The target is a pyridoxamine 5'-phosphate oxidase N-terminal domain-containing protein from unclassified Chloroflexota.

Target sequence: MSDAEKREEFLKQGNVAVLATVDTKGRAHAAPIWYLYEGGQFIMATGRGSQKHKNVEAHPDVTLVVDDRTVPYYAVMARGRVEIGPRLTEEERTRMAVRYLGEELGRTYIARTQGENSVSIRLRPRKIIEYSGRAGRREGG

Starting nanobody, numbered sequentially along the chain: QVQLQESGGGLVQAGGSLRLSCAVSGITASDAIMYWYRQAPGKQRELVAIIFSNGITFYADSAKGRFTISRDNTKNTVYLQMDNLKPEDTAVYYCNAIYDFSDYWGQGTQVTVSS

The predicted pose of the binder on its target:
Amino acid sequence: MSDAEKREEFLKQGNVAVLATVDTKGRAHAAPIWYLYEGGQFIMATGRGSQKHKNVEAHPDVTLVVDDRTVPYYAVMARGRVEIGPRLTEEERTRMAVRYLGEELGRTYIARTQGENSVSIRLRPRKIIEYSGRAGRREGG
Amino acid sequence: QVQLQESGGGLVQAGGSLRLSCAVSGITASDAIMYWYRQAPGKQRELVAIIFSNGITFYADSAKGRFTISRDNTKNTVYLQMDNLKPEDTAVYYCNAIYDFSDYWGQGTQVTVSS
């Protein structure tokens, strides 16, 4: 499996990511965030007026970190400028909830939450950096 | 910083009771959906109970009639009252919060039920 294929499979597993942002006073901020990874884009959401929302509105250049903290360690760091948009569609909201909570609990979450007061945060990375705590080589590259 | 700290686990004989606590900081517990999960050795983590922001509760079949989830908003704490405990209830119990399009977990508390 190529390195790009390994990265794509990892990103589809749905580990909770960390969104690294800069607040309005120039300080580093990091917060956990769910995401969907589709078509080379990370699709996220946050409450309108949340700290994540304020930070990316003021400073849209972010780093998204998705990692596996079990040995051997692996991480993907996606850097780029986010686009803030309308809340997730019902389809996107459902796929996200089902991905992180499973079918039954995800649908329960959707039925009990109407995410009307949220925004989407969409990242098409300009740069992706990978870290592996276990050095591996593939001859021929 | 959102933090969840479980307590109240321990060793109890079958038929006994325990009350688990989950102290919530960094958010208001009533703004989150709060869950209790458990994981026995060699088994998958499984749902025990849910309390929603509006106070509505749900229980897994294994917990119905024996366990009660509740929330004390003045202490920002979620509880799991476990009655008529069975050896099959032996597990690490985890508090979990769903908040702002993410989830948070405590470190867990051990419950051991002897026959």
């Amino acid at each position: 499996m190529s390195d790009a294929e390994k990265r794509e499979e990892f990103l589809k597993q749905g580990n909770v990511a960390v969104l690294a942002t800069v607040d309005t006073k120039g300080r580093a901020h990091a917060a956990p965030i769910w995401y969907l990874y589709e078509g080379g884009q990370f699709i996220m959401a946050t409450g309108r007026g949340s700290q994540k929302h304020k930070n990316v509105e003021a400073h849209p250049d972010v780093t998204l970190v998705v990692d596996d903290r079990t040995v051997p360690y692996y991480a993907v760091m996606a850097r780029g400028r986010v686009e803030i948009g309308p809340r997730l569609t019902e389809e996107e909201r459902t796929r996200m909830a089902v991905r992180y909570l499973g079918e039954e609990l995800g649908r329960t979450y959707i039925a009990r939450t109407q995410g009307e007061n949220s925004v989407s945060i969409r990242l098409r990375p300009r740069k992706i950096i990978e870290y592996s705590g276990r050095a591996g080589r593939r001859e021929g590259g | 910083q959102v933090q969840l700290q479980e307590s109240g686990g321990g060793l109890v004989q079958a038929g006994g009771s325990l009350r688990l606590s989950c102290a919530v900081s960094g958010i208001t517990a009533s703004d989150a959906i709060m869950y209790w999960y458990r994981q026995a050795p060699g088994k998958q983590r499984e749902l025990v109970a849910i309390i929603f922001s509006n106070g509505i509760t749900f229980y897994a079949d294994s917990a119905k009639g024996r366990f009660t989830i509740s929330r004390d908003n003045t202490k920002n704490t979620v509880y799991l009252q476990m009655d008529n405990l069975k050896p099959e209830d032996t597990a690490v119990y985890y508090c979990n919060a769903i908040y702002d399009f993410s989830d948070y977990w405590g470190q867990g508390t051990q419950v051991t039920v002897s026959s």

All complexes described here are computer models, and the binding outcomes drawn from them are predictions, not measurements.

## Round 1: N54V

The mutation N54V replaces a binder asparagine in CDR2 that only grazes the target's Arg112. The variant ranks lower than the parent sequence and cannot be placed reliably on the target. So faint a contact hardly explains the loss; the loop itself may favor asparagine over a branched, nonpolar residue.

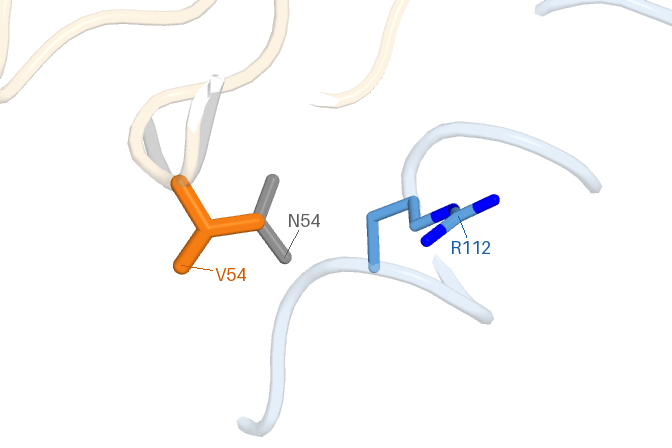
N54V overlaid on the parent pose near Arg112, with the old side chain gray, the new one orange and the target residue blue. Here and below, any dashes link polar atoms that lie close in one sampled model; a bond that most other predictions lack is treated as absent in the text.

## Round 2: D100L and S102N

D100L and S102N both alter CDR3. The binder's Asp100 hydrogen-bonds to target Thr46 and the Gly47 backbone, and holds Lys52 through a salt bridge and a backbone hydrogen bond. Binder Ser102 rests against target Pro32 and Ile33.

The pair is predicted to bind far worse, and its pose is uncertain. Leucine cannot reproduce the carboxylate's polar bonds, a plausible cause, although either mutation could contribute.

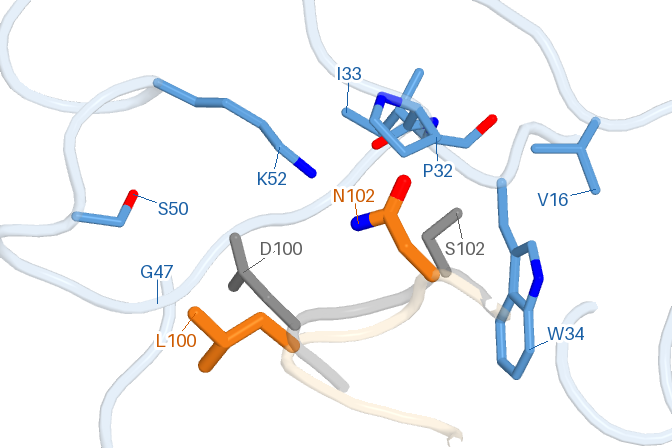
D100L and S102N on the parent pose, with target Pro32, Ile33, Gly47 and Lys52.

## Round 3: F52T and D100S

F52T removes a CDR2 ring that lies against the target's helical Thr108 and Arg112, while D100S removes the charge paired with target Lys52. By the score, the result is far inferior. No dependable complex emerges, but a small hydroxyl side chain probably substitutes poorly for the ring, the carboxylate or both.

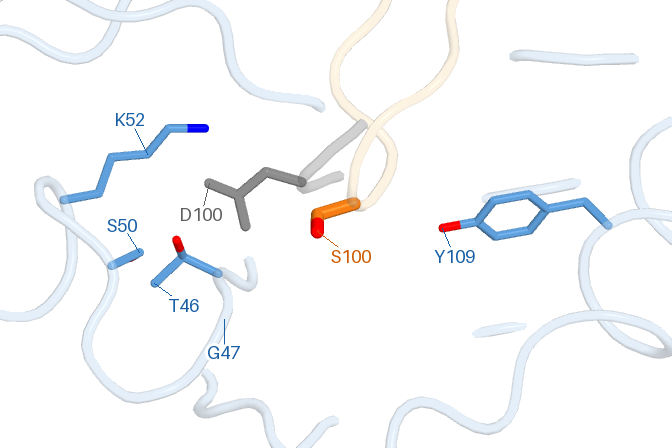
D100S on the parent pose, with target Thr46, Gly47 and Lys52.

## Round 4: F101Y

F101Y adds a hydroxyl to Phe101 in CDR3, which nestles against target Ala45, Thr46 and Ser118 and shares a main-chain hydrogen bond with Trp34. The variant ranks about level with the parent sequence, which is retained.

Tyr101 keeps the Trp34, Ala45 and Thr46 contacts, trades Ser118 for target Met96 and Glu116, and hydrogen-bonds to that glutamate. Elsewhere, binder Ile56 loses its packing against target Arg112. The gains and losses appear to cancel.

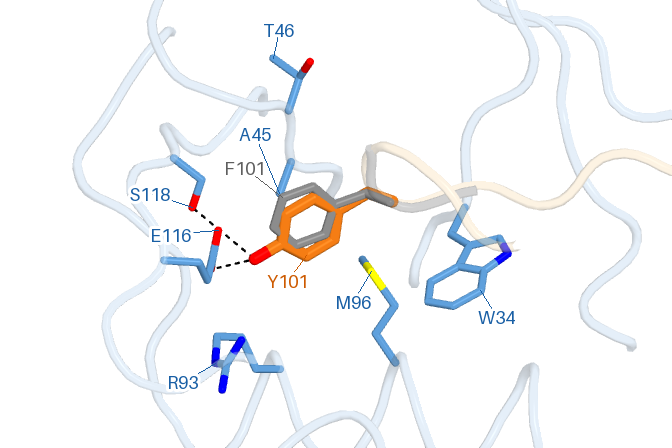
F101Y among target Trp34, Ala45, Thr46, Met96, Glu116 and Ser118.

## Round 5: S102L

S102L puts leucine in place of the CDR3 serine beside target Pro32 and Ile33. This variant is expected to be a much weaker binder, and it has no well-defined pose. Leucine's greasiness might suit those nonpolar neighbors, so the likelier problem is too little room against the target's strand.

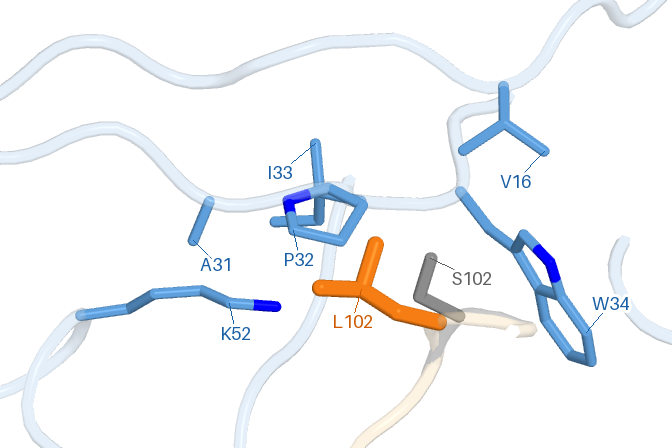
S102L on the parent pose, with target Val16, Pro32, Ile33 and Trp34.

## Round 6: Y35R and S102N

Y35R changes a CDR1 tyrosine that brushes target Leu101 and Leu105, and S102N enlarges the serine next to target Pro32 and Ile33. Predicted binding is worse, with no trustworthy geometry. A charge near two leucines and crowding at position 102 are both possible causes. The drop is milder than in round 2, which shares S102N, hinting that D100L carries a cost of its own.

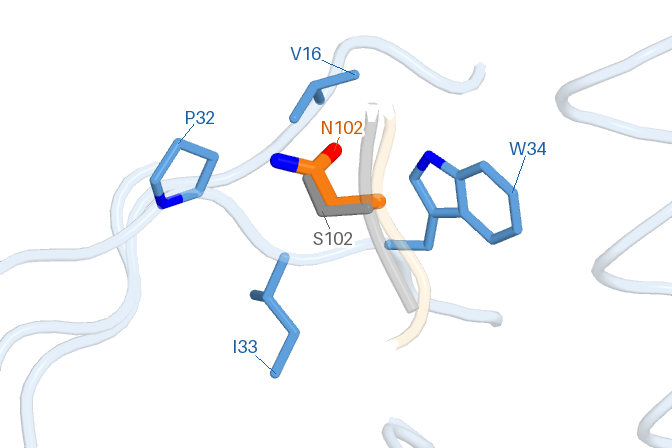
S102N beside target Val16, Pro32, Ile33 and Trp34.

## Round 7: F101D and D103M

In CDR3, F101D replaces the ring against target Ala45, Thr46 and Ser118, and D103M replaces an aspartate hydrogen-bonded to target Trp34. Together they rank far lower. The new contacts are unresolved, but burying a charge where a ring sat and giving up a good hydrogen-bond acceptor could each be costly.

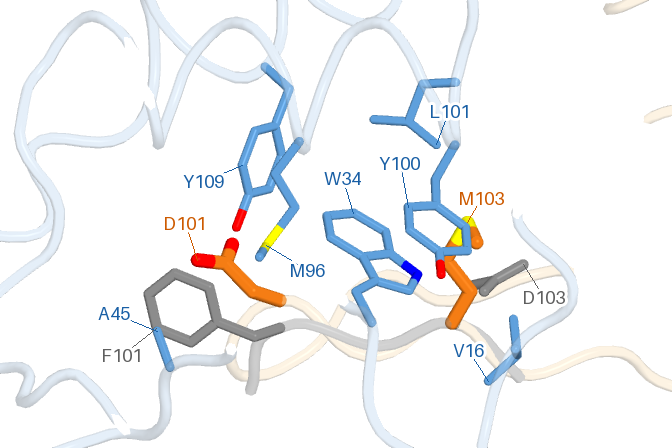
F101D and D103M on the parent pose, with target Trp34, Ala45 and Met96.

## Round 8: F101V and S102M

F101V shrinks the binder's ring near target Ala45 and Thr46 to a short branch, while S102M lengthens the side chain facing Pro32 and Ile33. A much weaker binder is expected, and its placement is unclear. Valine may leave a gap while methionine overfills the neighboring space.

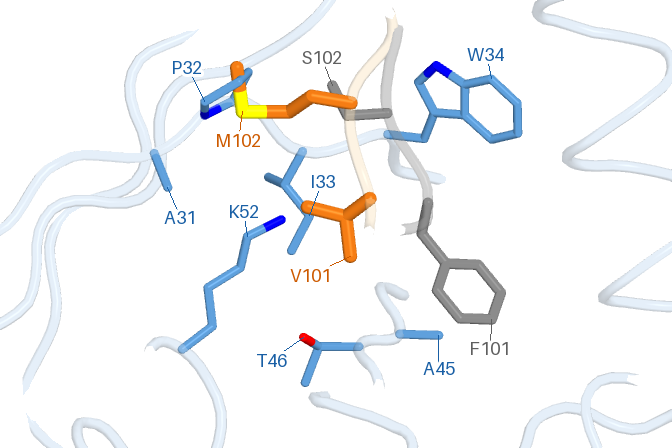
F101V and S102M on the parent pose, with target Pro32, Ile33, Ala45 and Thr46.

## Round 9: S102F and D103R

S102F swaps the binder serine by target Pro32 and Ile33 for phenylalanine, and D103R reverses the charge of the residue bonded to target Trp34. The score marks this pair as far inferior. Without a reliable model, the suspects are excess bulk at 102 and the arginine side chain's inability to accept a hydrogen bond.

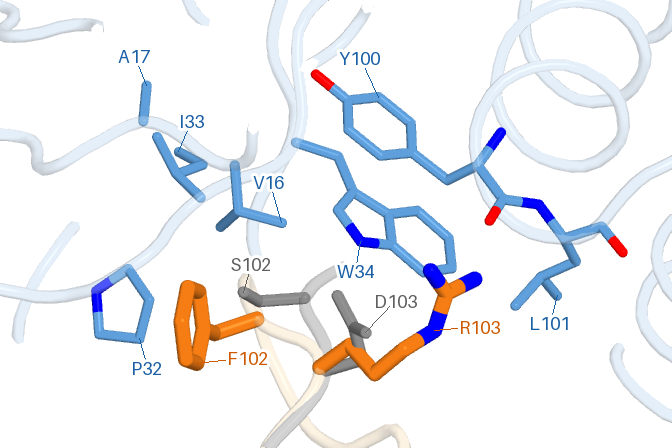
S102F and D103R on the parent pose, with target Pro32, Ile33, Trp34 and Tyr100.

## Round 10: D100N and Y104H

D100N turns the carboxylate held by target Thr46, Gly47 and Lys52 into an amide. Y104H changes the CDR3 tyrosine lying against target Pro32. The variant is predicted to bind far worse and finds no convincing pose. Asparagine preserves shape but cannot form a salt bridge, which suggests that charge matters, though histidine's smaller ring may share the blame.

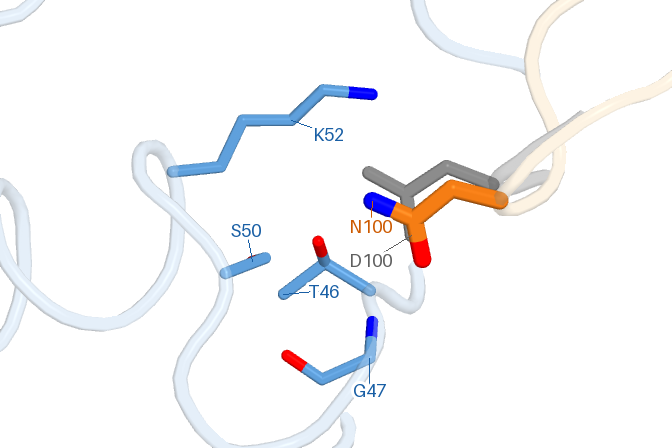
D100N on the parent pose, with target Thr46, Gly47, Ser50 and Lys52.

## Round 11: F52Y and S102W

F52Y adds a hydroxyl to the CDR2 ring against target Thr108 and Arg112, and S102W replaces the serine touching target Pro32 and Ile33. This combination ranks far lower, with its orientation unsettled. Since leucine alone is poorly tolerated at 102, tryptophan is the likelier cause, but F52Y cannot be judged separately.

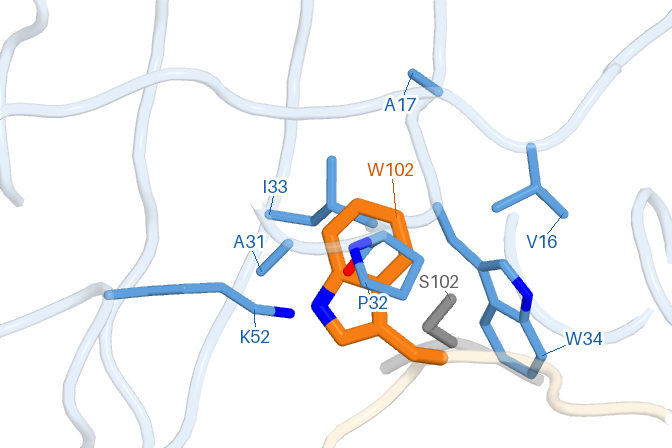
S102W on the parent pose, with target Val16, Pro32, Ile33 and Trp34.

## Round 12: I56S

I56S exchanges a CDR2 isoleucine, which leans on target Arg112, for serine. The variant is predicted to bind better and becomes the parent sequence. Ser56 now hydrogen-bonds to Arg112, and a small polar partner probably suits this charged helix residue better than a hydrocarbon does.

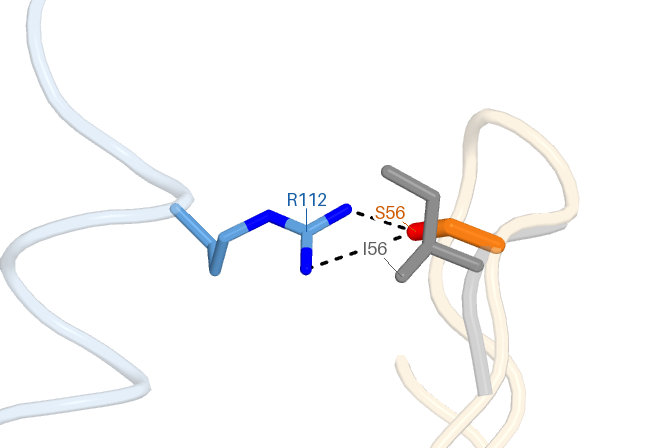
I56S next to target Arg112.

## Round 13: S53R and F58K

S53R and F58K place positive charges at two CDR2 positions that have no steady contact with the target. The pair is superior by the score, and both mutations join I56S in the parent sequence.

Arg53 forms a salt bridge with target Glu116, whereas Lys58 only skims target Glu104 and Thr108. Charge complementarity is a likely reason for the gain, although the two contributions are not separated.

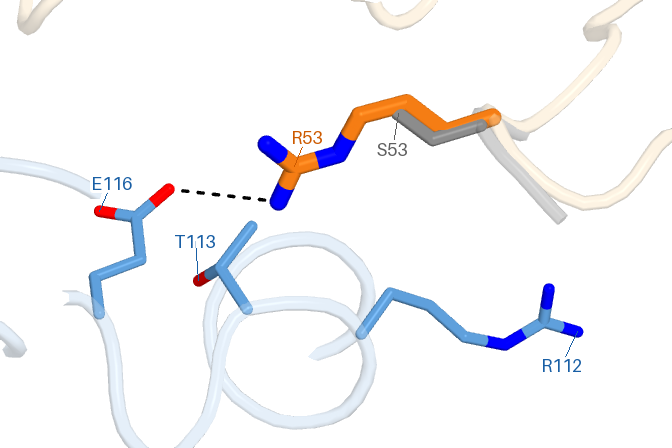
S53R with target Arg112, Thr113 and Glu116.

## Round 14: I33V and S102A

I33V trims a CDR1 residue resting on target Tyr109. S102A removes the hydroxyl of Ser102, which in the current parent sequence both touches target Pro32 and Ile33 and hydrogen-bonds to their backbone. The result is expected to be a stronger binder, and both mutations are carried forward.

Val33 still meets Tyr109, Ala102 keeps only the Pro32 contact, and binder Arg53 gains packing against target Thr113. Small size thus seems more important at 102 than hydrogen bonding, though either mutation could account for the improvement.

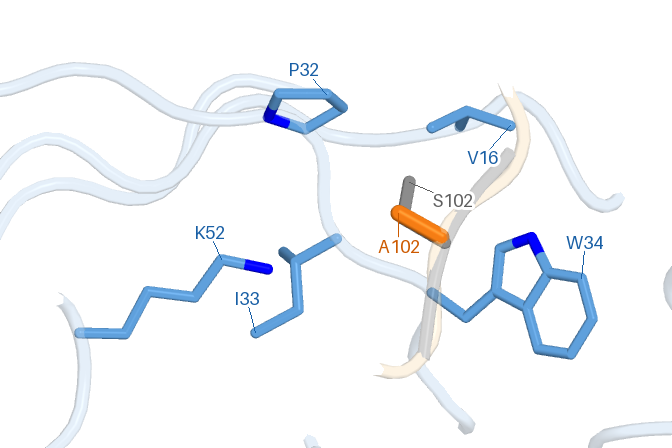
S102A with target Val16, Pro32, Ile33 and Trp34.

## Round 15: D103W

D103W replaces the CDR3 aspartate that lies against target Trp34 and hydrogen-bonds to it. The variant ranks far lower, so the parent sequence stands.

Trp103 contacts the target's Trp34, Tyr100 and Leu101, but the hydrogen bond disappears, as does the packing of binder Arg53 against target Thr113. Broader nonpolar contact apparently fails to repay the loss of a specific polar bond.

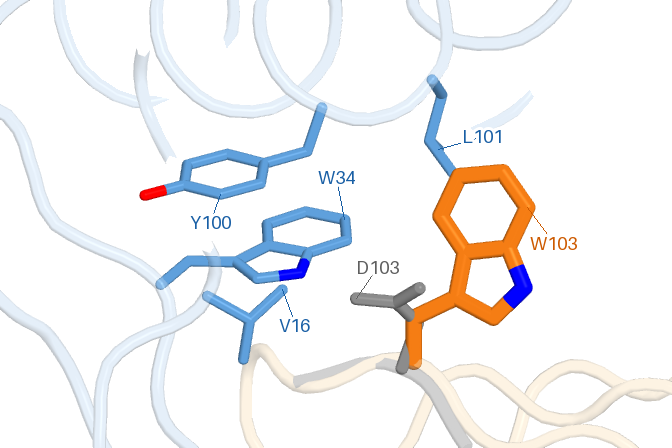
D103W among target Val16, Trp34, Tyr100 and Leu101.

## What the predictions favor

The best design comes from round 14 and carries I33V, S53R, I56S, F58K and S102A. It ranks far higher than the starting nanobody, and its interface is modeled with confidence.

Final sequence: QVQLQESGGGLVQAGGSLRLSCAVSGITASDAVMYWYRQAPGKQRELVAIIFRNGSTKYADSAKGRFTISRDNTKNTVYLQMDNLKPEDTAVYYCNAIYDFADYWGQGTQVTVSS

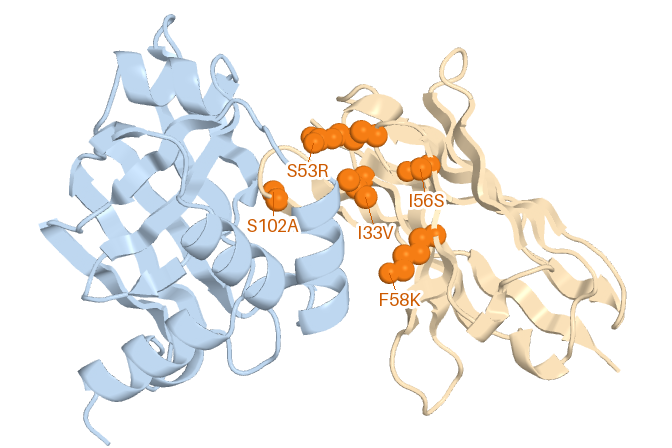
The final complex, with the target pale blue, the binder pale orange and the side chains that differ from the start as orange spheres.

CDR3 carries the core of the modeled interface. The predictions favor aspartate at binder position 100 for target Thr46, Gly47 and Lys52, phenylalanine or tyrosine at 101 against Ala45 and Thr46, alanine or serine at 102 beside Pro32, and aspartate at 103 to bond with Trp34. Binder Ile98, never mutated, touches target Trp34, Leu101 and Tyr109, while binder Tyr104 covers Pro32.

Along the target's helix and the adjoining loop, the favored design mixes packing with polar pairing. Binder Val33 meets Tyr109, Phe52 lies on Thr108 and Arg112, Ser56 hydrogen-bonds to Arg112, and Arg53 pairs with Glu116.

The predictions argue against side chains larger than serine at 102, a neutral residue at 100, a nonaromatic one at 101 and bulky replacements at 103. Single mutations support the warnings at 102 and 103, while the other two rest on paired changes and are less certain.